# Minibinder mutations against a Lachnospiraceae DNA methyltransferase

Target, methylated-DNA--protein-cysteine methyltransferase from Lachnospiraceae: MAFATYETVLGTFRIDYEDDVAISLTKLKEAPSEFGIKTKFTDIVFAQLDEYFNGIRNRFEFKYELRGTQFQKKVWQVLCTIPYGETRTYKEIAKAIGNKNASQAVGLANSKNPLMIIVPCHRVIGSKGDLVGYAGGLSLKETLLKIEEISNI

Starting binder, 69 residues: DNLSIKEKIAITEDRIDIIVKLLKKEYPEILNEDIPFDPEIYESNPRAKRLYAILEYLQDRLEELEDEA

A model of the two together, with the target as the first chain:
């Protein structure tokens, strides 16, 4: 497992990868002590992220792998079905996985998403349109939703 | 040991319901159907972390049992 760190218009991000497969993508809260190793693959990932941030890309075209519990992967896979520019409620995600009391567990799994933005956990909102916390902060979640809303108009 | 897959599923579902009820009772201002999880409360509360850890284990166990059924 290797990593690389990139500065973007939305902050500093860390990618963890194996060969040409993305394993995790996180926004750093603090300046990194280590910067890792950039490759042609990580440059492709961040070029696509830059396009996404500028509103000109609505899907990612690089390999990634979801690693987690069976339940977590089920939740994250359903998140990946939410189209660009759309949102779903936590209740709708719980229904999609077929578990009547899963909203709380869905919320937890959503918060443990290893590939932010790529797996679109920012597209899950409260039933009344409420934004609930996001790994990169509420400001990031609001920004991603605005990017998608403006580009979809 | 002597429980059917159906009985194990039912027990697991009952345990999940208990944990969800405890979360709603102990953290009512922020854990409802509209907002089922708050990362700030989760990160700052060891009790909330423990309840969610149990919930995560039970949900994964339920998934395994349903695959066996």
């Amino acid at each position: 497992m290797a990593f690389a760190t990139y500065e973007t218009v939305l902050g500093t991000f860390r990618i963890d990868y194996e060969d040409d497969v993305a394993i995790s993508l996180t926004k750093l809260k603090e300046a990194p002590s280590e910067f890792g190793i950039k490759t042609k693959f990580t440059d492709i990932v961040f070029a696509q992220l830059d396009e996404y941030f500028n509103g000109i890309r609505n899907r990612f075209e690089f390999k990634y792998e979801l690693r987690g519990t069976q339940f977590q992967k089920k939740v994250w896979q359903v998140l990946c079905t939410i189209p660009y520019g759309e949102t779903r409620t936590y209740k709708e995600i719980a229904k999609a996985i077929g578990n009547k009391n899963a909203s709380q567990a869905v919320g937890l799994a959503n918060s443990k998403n290893p590939l932010m933005i790529i797996v679109p956990c920012h597209r899950v909102i409260g039933s009344k349109g409420d934004l609930v916390g996001y790994a990169g902060g509420l400001s990031l979640k609001e920004t991603l939703l605005k990017i998608e809303e403006i580009s979809n108009i | 040991d002597n429980l059917s897959i159906k009985e194990k599923i039912a027990i697991t579902e009952d345990r999940i319901d208990i944990i969800v009820k405890l979360l709603k009772k102990e953290y009512p201002e922020i854990l409802n159907e509209d907002i089922p999880f708050d990362p700030e409360i989760y990160e700052s509360n060891p009790r909330a972390k423990r309840l969610y850890a149990i919930l995560e284990y039970l949900q994964d166990r339920l998934e395994e049992l349903e695959d066996e059924a």

The site centred on the target helix carrying Ser103, Gln104, Leu108 and Lys112. On one side lay Thr69 and the helical stretch from Gln70 to Lys74; on the other were Tyr90, Lys91 and the loop from Ser127 to Gly133. The binder covered this surface mainly with its third helix and the loop leading into its second helix.

All structures and outcomes here were computed, and binding was never measured. Each candidate was made from, and compared with, the best design up to that point, called the parent.

## 1. Glu63→Leu

With Glu63→Leu, the binder's predicted affinity rose. In the third helix, Glu63 had rested against target Gln70 and Lys74, forming a salt bridge with the lysine. Leucine kept both neighbours and added target Phe71. Elsewhere, binder Gln59 reached target Ala102, while binder Glu33 lost its salt bridge to target Lys91. Covering the aromatic ring was probably worth more than an exposed charge pair. This candidate became the parent.

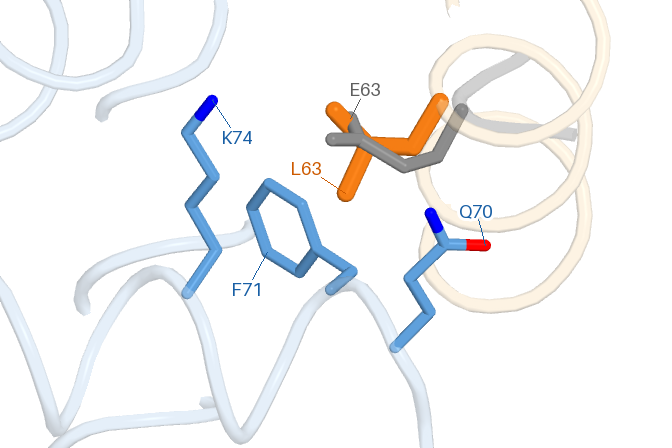
Glu63→Leu beside target Gln70, Phe71 and Lys74, with the old side chain in gray, the new one in orange and target residues in blue. These views use one predicted model apiece and draw its polar contacts as dashes; only those that persist from model to model count as bonds in the text.

## 2. Phe37→Arg

The modelled binding outlook for Phe37→Arg was strongly negative. From the binder's loop, Phe37 had lain across target Gly107, Leu108 and Ser111. With arginine, the binder could not be placed reliably. Glycine leaves a helix surface open to a flat ring, and a flexible, charged side chain was presumably a poor substitute. The mutation was dropped.

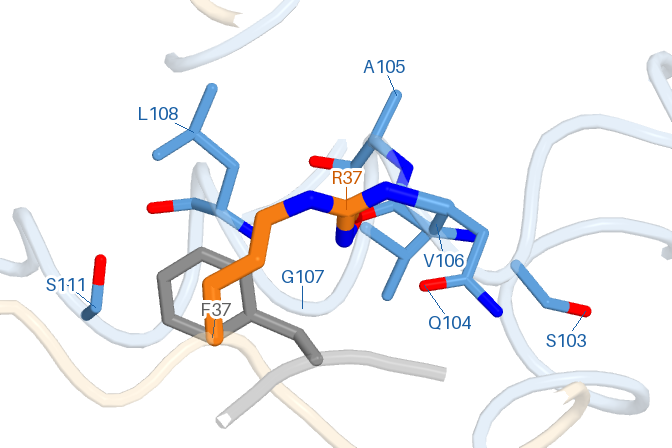
Phe37→Arg along the target helix, including Gly107, Leu108 and Ser111.

## 3. Leu62→Phe

Predicted binding after Leu62→Phe was on par with the parent's. Leu62, in the third helix, had only grazed target Asn99. Phenylalanine made fuller contact, and the salt bridge from binder Glu33 to target Lys91 returned. A ring against a polar loop residue at the rim apparently offered little, and the parent was kept.

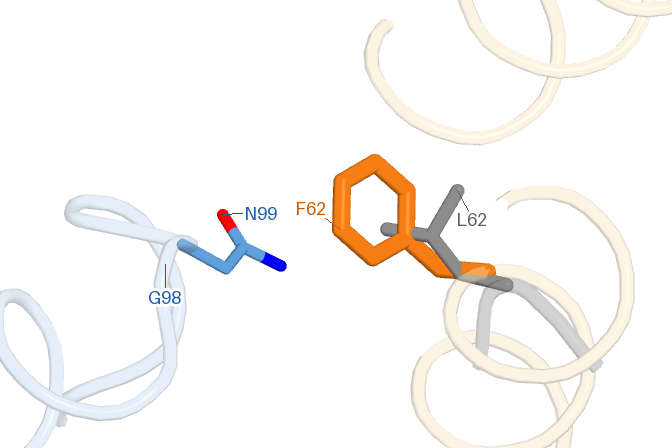
Leu62→Phe near target Gly98 and Asn99.

## 4. Glu56→Ser

Glu56→Ser was predicted to make the binder neither tighter nor looser. From the third helix, Glu56 had hydrogen-bonded to target Gln72, leaned on Leu108 and paired with Lys112. Serine kept just a light touch on Leu108, while binder Asp60 gained a hydrogen bond to target Thr69. Glutamate's polar contacts may have done little more than repay the cost of shedding water. The parent stayed.

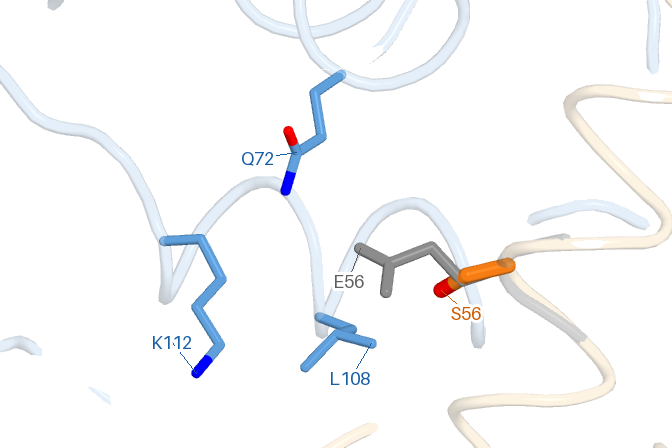
Glu56→Ser with target Gln72, Leu108 and Lys112.

## 5. Pro36→Tyr

With Pro36→Tyr, the computed affinity fell. Pro36, in the binder's loop, had nestled among target Tyr90, Ser103 and Gln104. Tyrosine met the same residues, so the contacts alone did not explain the decline. Its bulk may have been awkward in a space that suited a compact residue. Proline was retained.

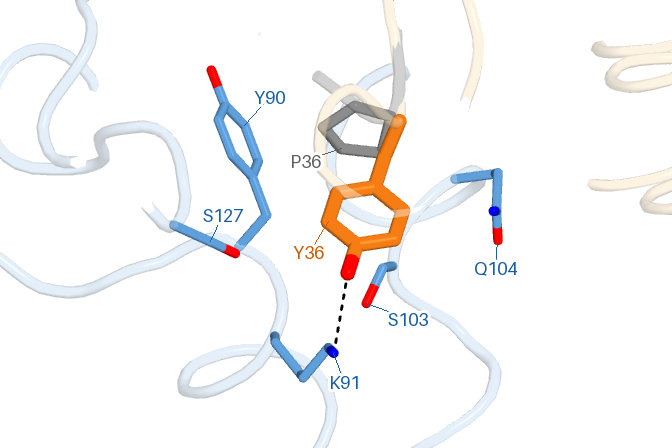
Pro36→Tyr among target Tyr90, Ser103 and Gln104.

## 6. Leu55→Lys

For Leu55→Lys, the predicted outlook was much poorer than the parent's. Leu55, in the third helix, had covered target Gln104 and Ala105, and the lysine candidate had no dependable bound arrangement. The likely problem was a charge pressed against a surface with no acidic partner. The candidate was set aside.

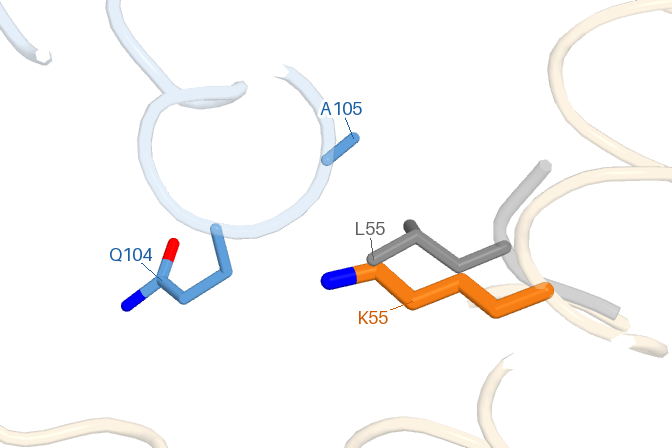
Leu55→Lys facing target Gln104 and Ala105.

## 7. Pro36→Asp

Modelled binding after Pro36→Asp was worse than the parent's. Aspartate stayed against target Tyr90 and Ser103 and hydrogen-bonded to the serine, but lost proline's contact with Gln104. Binder Asp60 also gained a hydrogen bond to target Thr69. The new bonds perhaps could not offset partly burying a carboxylate. The mutation was not kept.

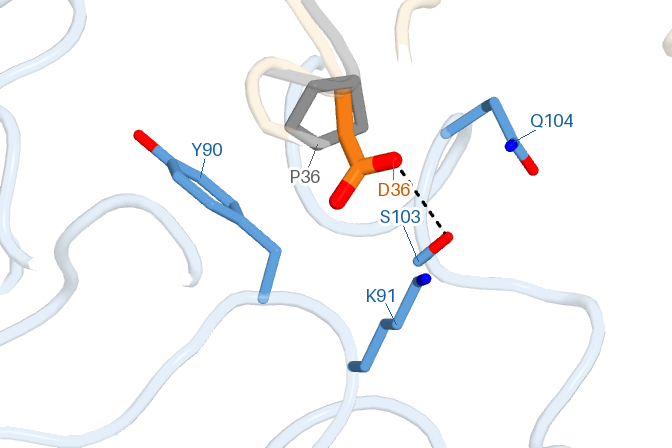
Pro36→Asp beside target Tyr90, Ser103 and Gln104.

## 8. Tyr42→Trp

Tyr42→Trp was expected to make the binder looser. Tyr42, in the second helix, had leaned on target Leu108, and tryptophan did likewise. The unchanged contact gave no clear explanation, though the broader ring may have fitted less well. Tyrosine stayed.

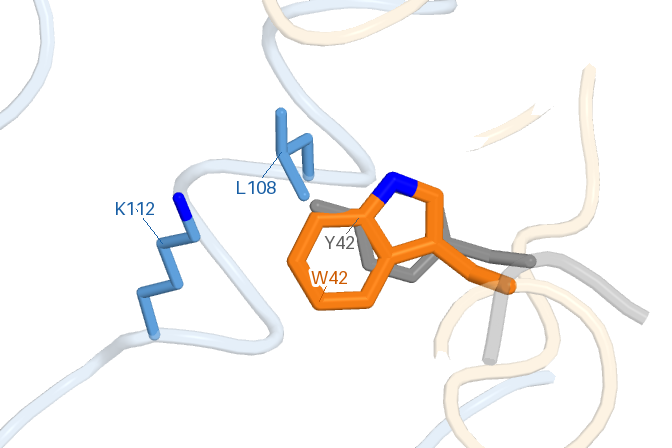
Tyr42→Trp near target Leu108 and Lys112.

## 9. Pro36→Met

With Pro36→Met, predicted affinity dropped. Methionine held on to target Gln104 but lost proline's contacts with Tyr90 and Ser103. Although nonpolar, it was probably too long to settle in the same space. The parent was unchanged.

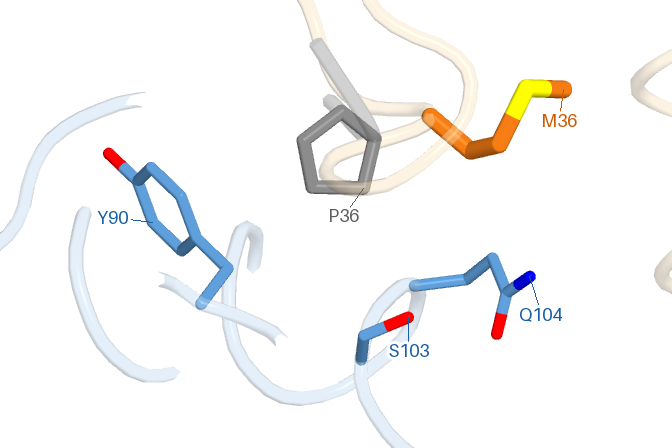
Pro36→Met with target Tyr90, Ser103 and Gln104.

## 10. Asp38→Glu

The computed binding outlook for Asp38→Glu was neutral. Asp38, in the binder's loop, had brushed target Val132, and glutamate brushed both Val132 and Gly133. Lengthening an acid that hardly engaged the target seemed to matter little. The mutation was not carried forward.

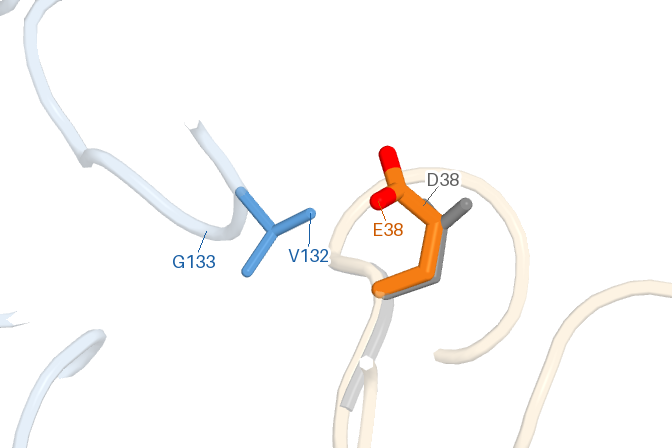
Asp38→Glu near target Val132 and Gly133.

## 11. Tyr42→Ile

Predicted binding after Tyr42→Ile was far worse than the parent's. Isoleucine only skimmed target Leu108, where tyrosine had made solid contact, although binder Pro39 gained contact with target Ser111. The shorter, branched side chain probably lacked the reach. Together with the tryptophan result, this suggested that shape mattered more here than hydrophobicity alone. The candidate was discarded.

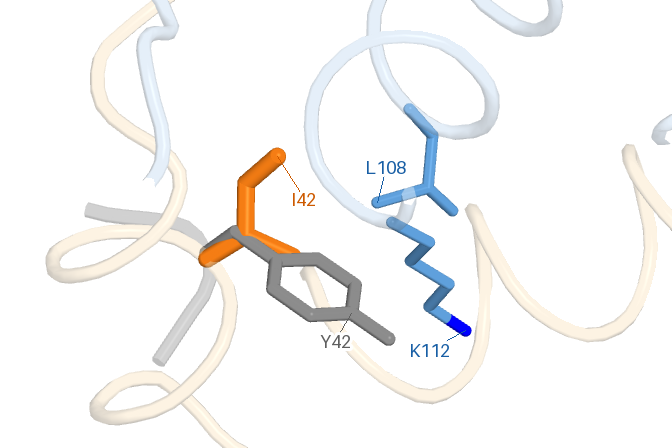
Tyr42→Ile beside target Leu108 and Lys112.

## 12. Asp67→Thr

Asp67→Thr left the binder about as tight as the parent in the prediction. Near the end of the third helix, Asp67 had hydrogen-bonded to target Gln70. Threonine found no lasting partner, and binder Leu55 lost contact with target Ala105. Water could probably replace such a peripheral hydrogen bond at little cost. The parent was kept.

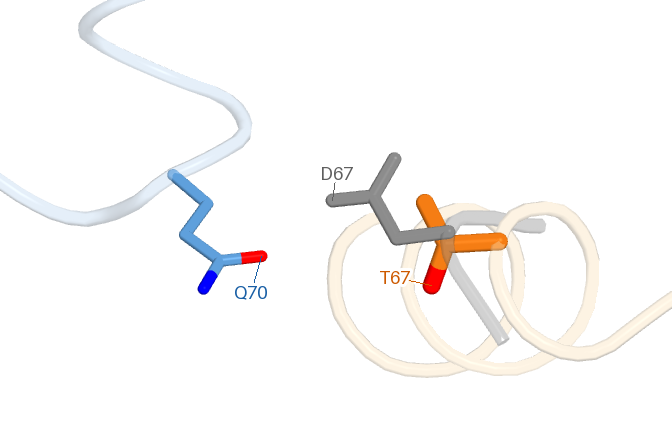
Asp67→Thr near target Gln70.

## 13. Gln59→Phe

With Gln59→Phe, the modelled affinity increased. Gln59, in the third helix, had sat against target Phe71, Ala102 and Ala105 and hydrogen-bonded to Asn99. Phenylalanine gave up that bond but lay against all of these residues. Binder Glu56 also settled against target Gln72, while binder Val20 lost contact with target Gln104. A patch made of a ring and alanine methyl groups plausibly suited an aromatic side chain better than an amide. This candidate, which also carried Leu63, became the parent.

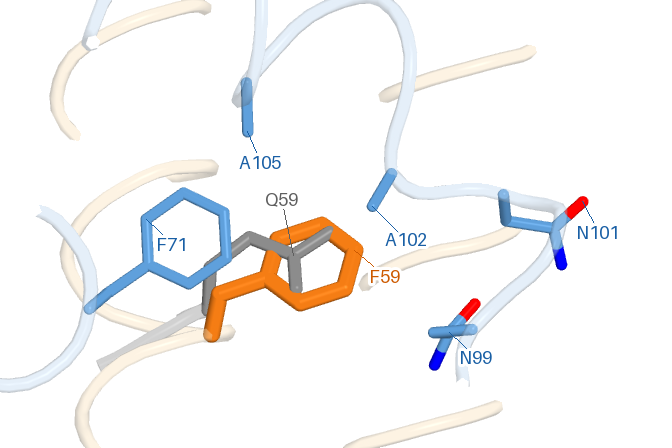
Gln59→Phe among target Phe71, Asn99, Ala102 and Ala105.

## 14. Pro36→Glu

The predicted binding outlook for Pro36→Glu was negative. Glutamate remained against target Tyr90 and Ser103 and exchanged proline's packing with Gln104 for a hydrogen bond. Binder Asp60 lost a hydrogen bond to the backbone of target Gln70. As with aspartate, a new polar bond apparently did not make up for a charge in this confined spot. The mutation was dropped.

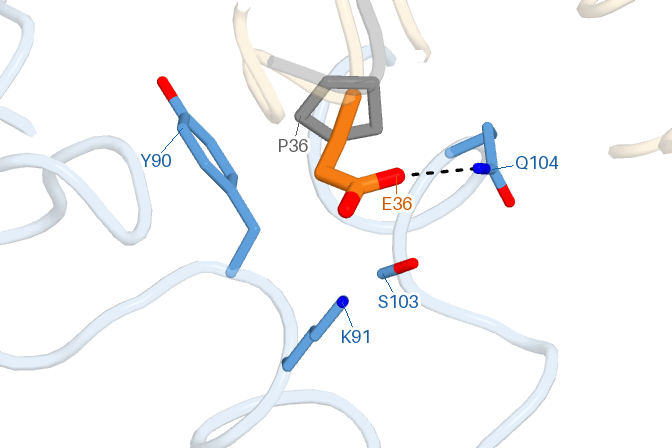
Pro36→Glu among target Tyr90, Ser103 and Gln104.

## 15. Tyr52→Asp

Computed binding after Tyr52→Asp was much worse than the parent's. From the third helix, Tyr52 had spanned target Gln104 and Leu108, whereas aspartate reached only Leu108. The binder's loop suffered too: Ile35 lost target Val132, and Pro36 lost target Tyr90 and Ser103. This suggested that the ring both covered the target helix and helped seat the loop. Tyrosine was retained.

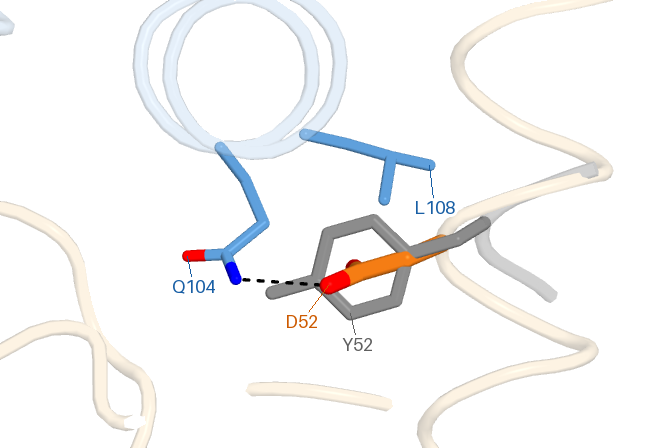
Tyr52→Asp facing target Gln104 and Leu108.

## 16. Pro39→Glu

Pro39→Glu was expected neither to tighten nor to loosen binding. At the start of the second helix, Pro39 had rested on target Gly133. Glutamate lost that contact and made only a glancing one with target Ser111. The position was probably exposed enough for the acid to stay hydrated. The parent stayed.

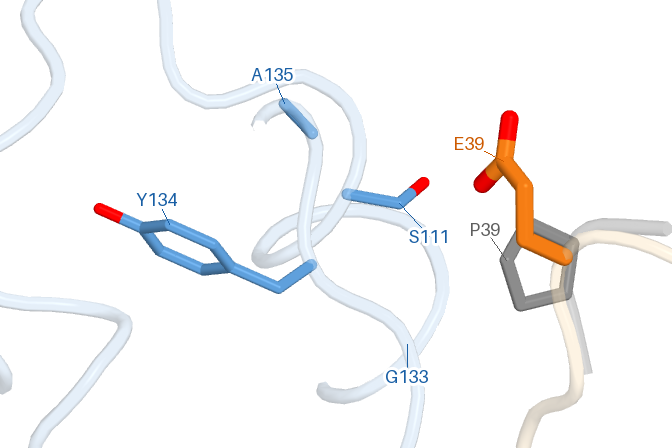
Pro39→Glu near target Ser111, Gly133, Tyr134 and Ala135.

## 17. Pro36→Ala

With Pro36→Ala, predicted affinity stayed about where it was. Alanine kept target Tyr90 and Ser103 but not Gln104. Binder Glu56 lost its packing against target Gln72, and binder Asp60 its hydrogen bond to the backbone of target Gln70. Given the poorer results for tyrosine, methionine and both acids, position 36 seemed to need a small, nonpolar residue more than proline's rigidity. With no gain, the parent was kept.

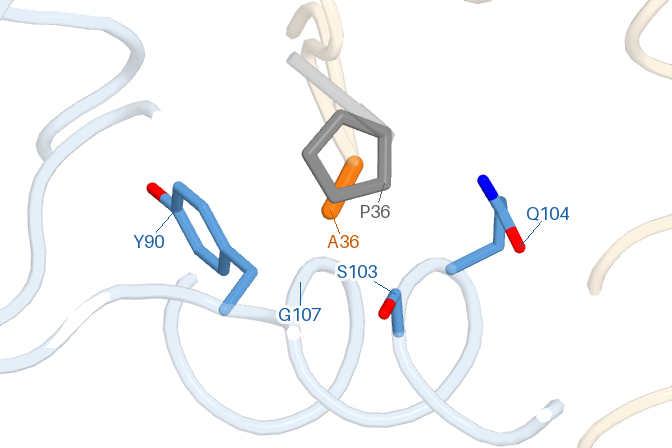
Pro36→Ala with target Tyr90, Ser103, Gln104 and Gly107.

## 18. Leu31→Ser

The modelled binding outlook for Leu31→Ser was positive. Leu31, in the binder's loop, had made only faint contact with target Gln104, whereas Ser31 hydrogen-bonded to it through the backbone. Binder Asn32 gained a backbone hydrogen bond to target Ser103 and a hydrogen bond to Gln104. Binder Glu33 formed a backbone-to-backbone bond with target Ser127, which binder Asp34 no longer rested against. The smaller residue may have let the loop settle where its main chain could meet these polar partners. This candidate became the parent.

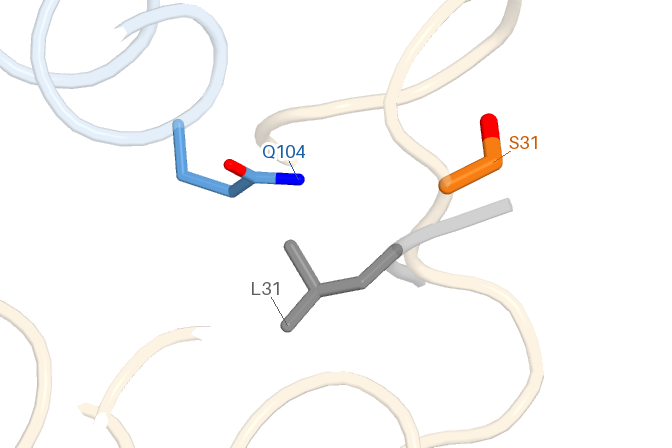
Leu31→Ser beside target Gln104.

## 19. Glu56→Gln

Predicted binding after Glu56→Gln was far worse than the parent's. Glu56 had engaged target Gln72, Leu108 and Lys112, but with glutamine the binder's position on the target became uncertain. Losing the salt bridge was not a sufficient explanation, since serine had been tolerated in an earlier parent. The cause remained unclear, and the mutation was dropped.

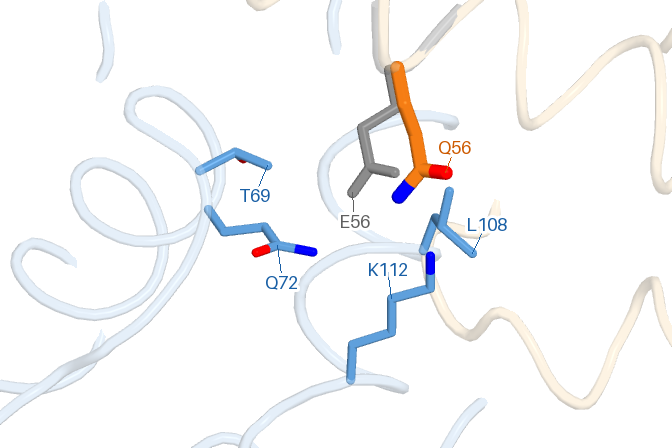
Glu56→Gln laid onto the parent's pose, with target Thr69, Gln72, Leu108 and Lys112.

## Final design

The best design was candidate 18, carrying Leu31→Ser + Gln59→Phe + Glu63→Leu. It was predicted to bind far better than the starting binder, and its interface was modelled with confidence.

Final sequence: DNLSIKEKIAITEDRIDIIVKLLKKEYPEISNEDIPFDPEIYESNPRAKRLYAILEYLFDRLLELEDEA

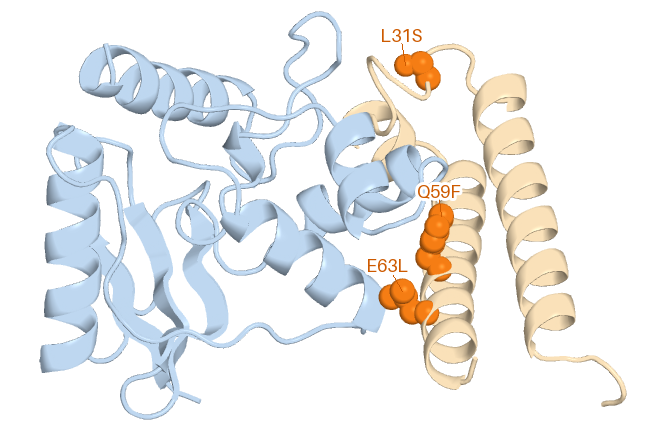
The whole final complex, with the target in pale blue, the binder in pale orange and side chains that differ from the start as orange spheres.

## What the target wants from a binder

The predictions favored nonpolar cover over the target helix from Gln104 to Ser111. Binder Phe37, Tyr52 and Leu55 supplied it, and the charged replacement tried at each was very costly. Binder Tyr42 completed the cover over target Leu108, where tyrosine was preferred to tryptophan and especially to isoleucine.

Around target Phe71, they favored hydrophobic residues on the binder's third helix: phenylalanine at 59 and leucine at 63, even at the expense of a hydrogen bond and a salt bridge.

In the binder's loop, they favored proline or alanine at 36, against target Tyr90 and Ser103, and disfavored bulky or acidic residues there. Serine was preferred to leucine at 31, and came with hydrogen bonds from the loop to target Ser103, Gln104 and Ser127.

Binder position 56 accepted glutamate or serine, while glutamine was the choice to avoid. The single substitutions tried at binder positions 38, 39, 62 and 67 made little predicted difference, suggesting more freedom at the rim than over the central helix.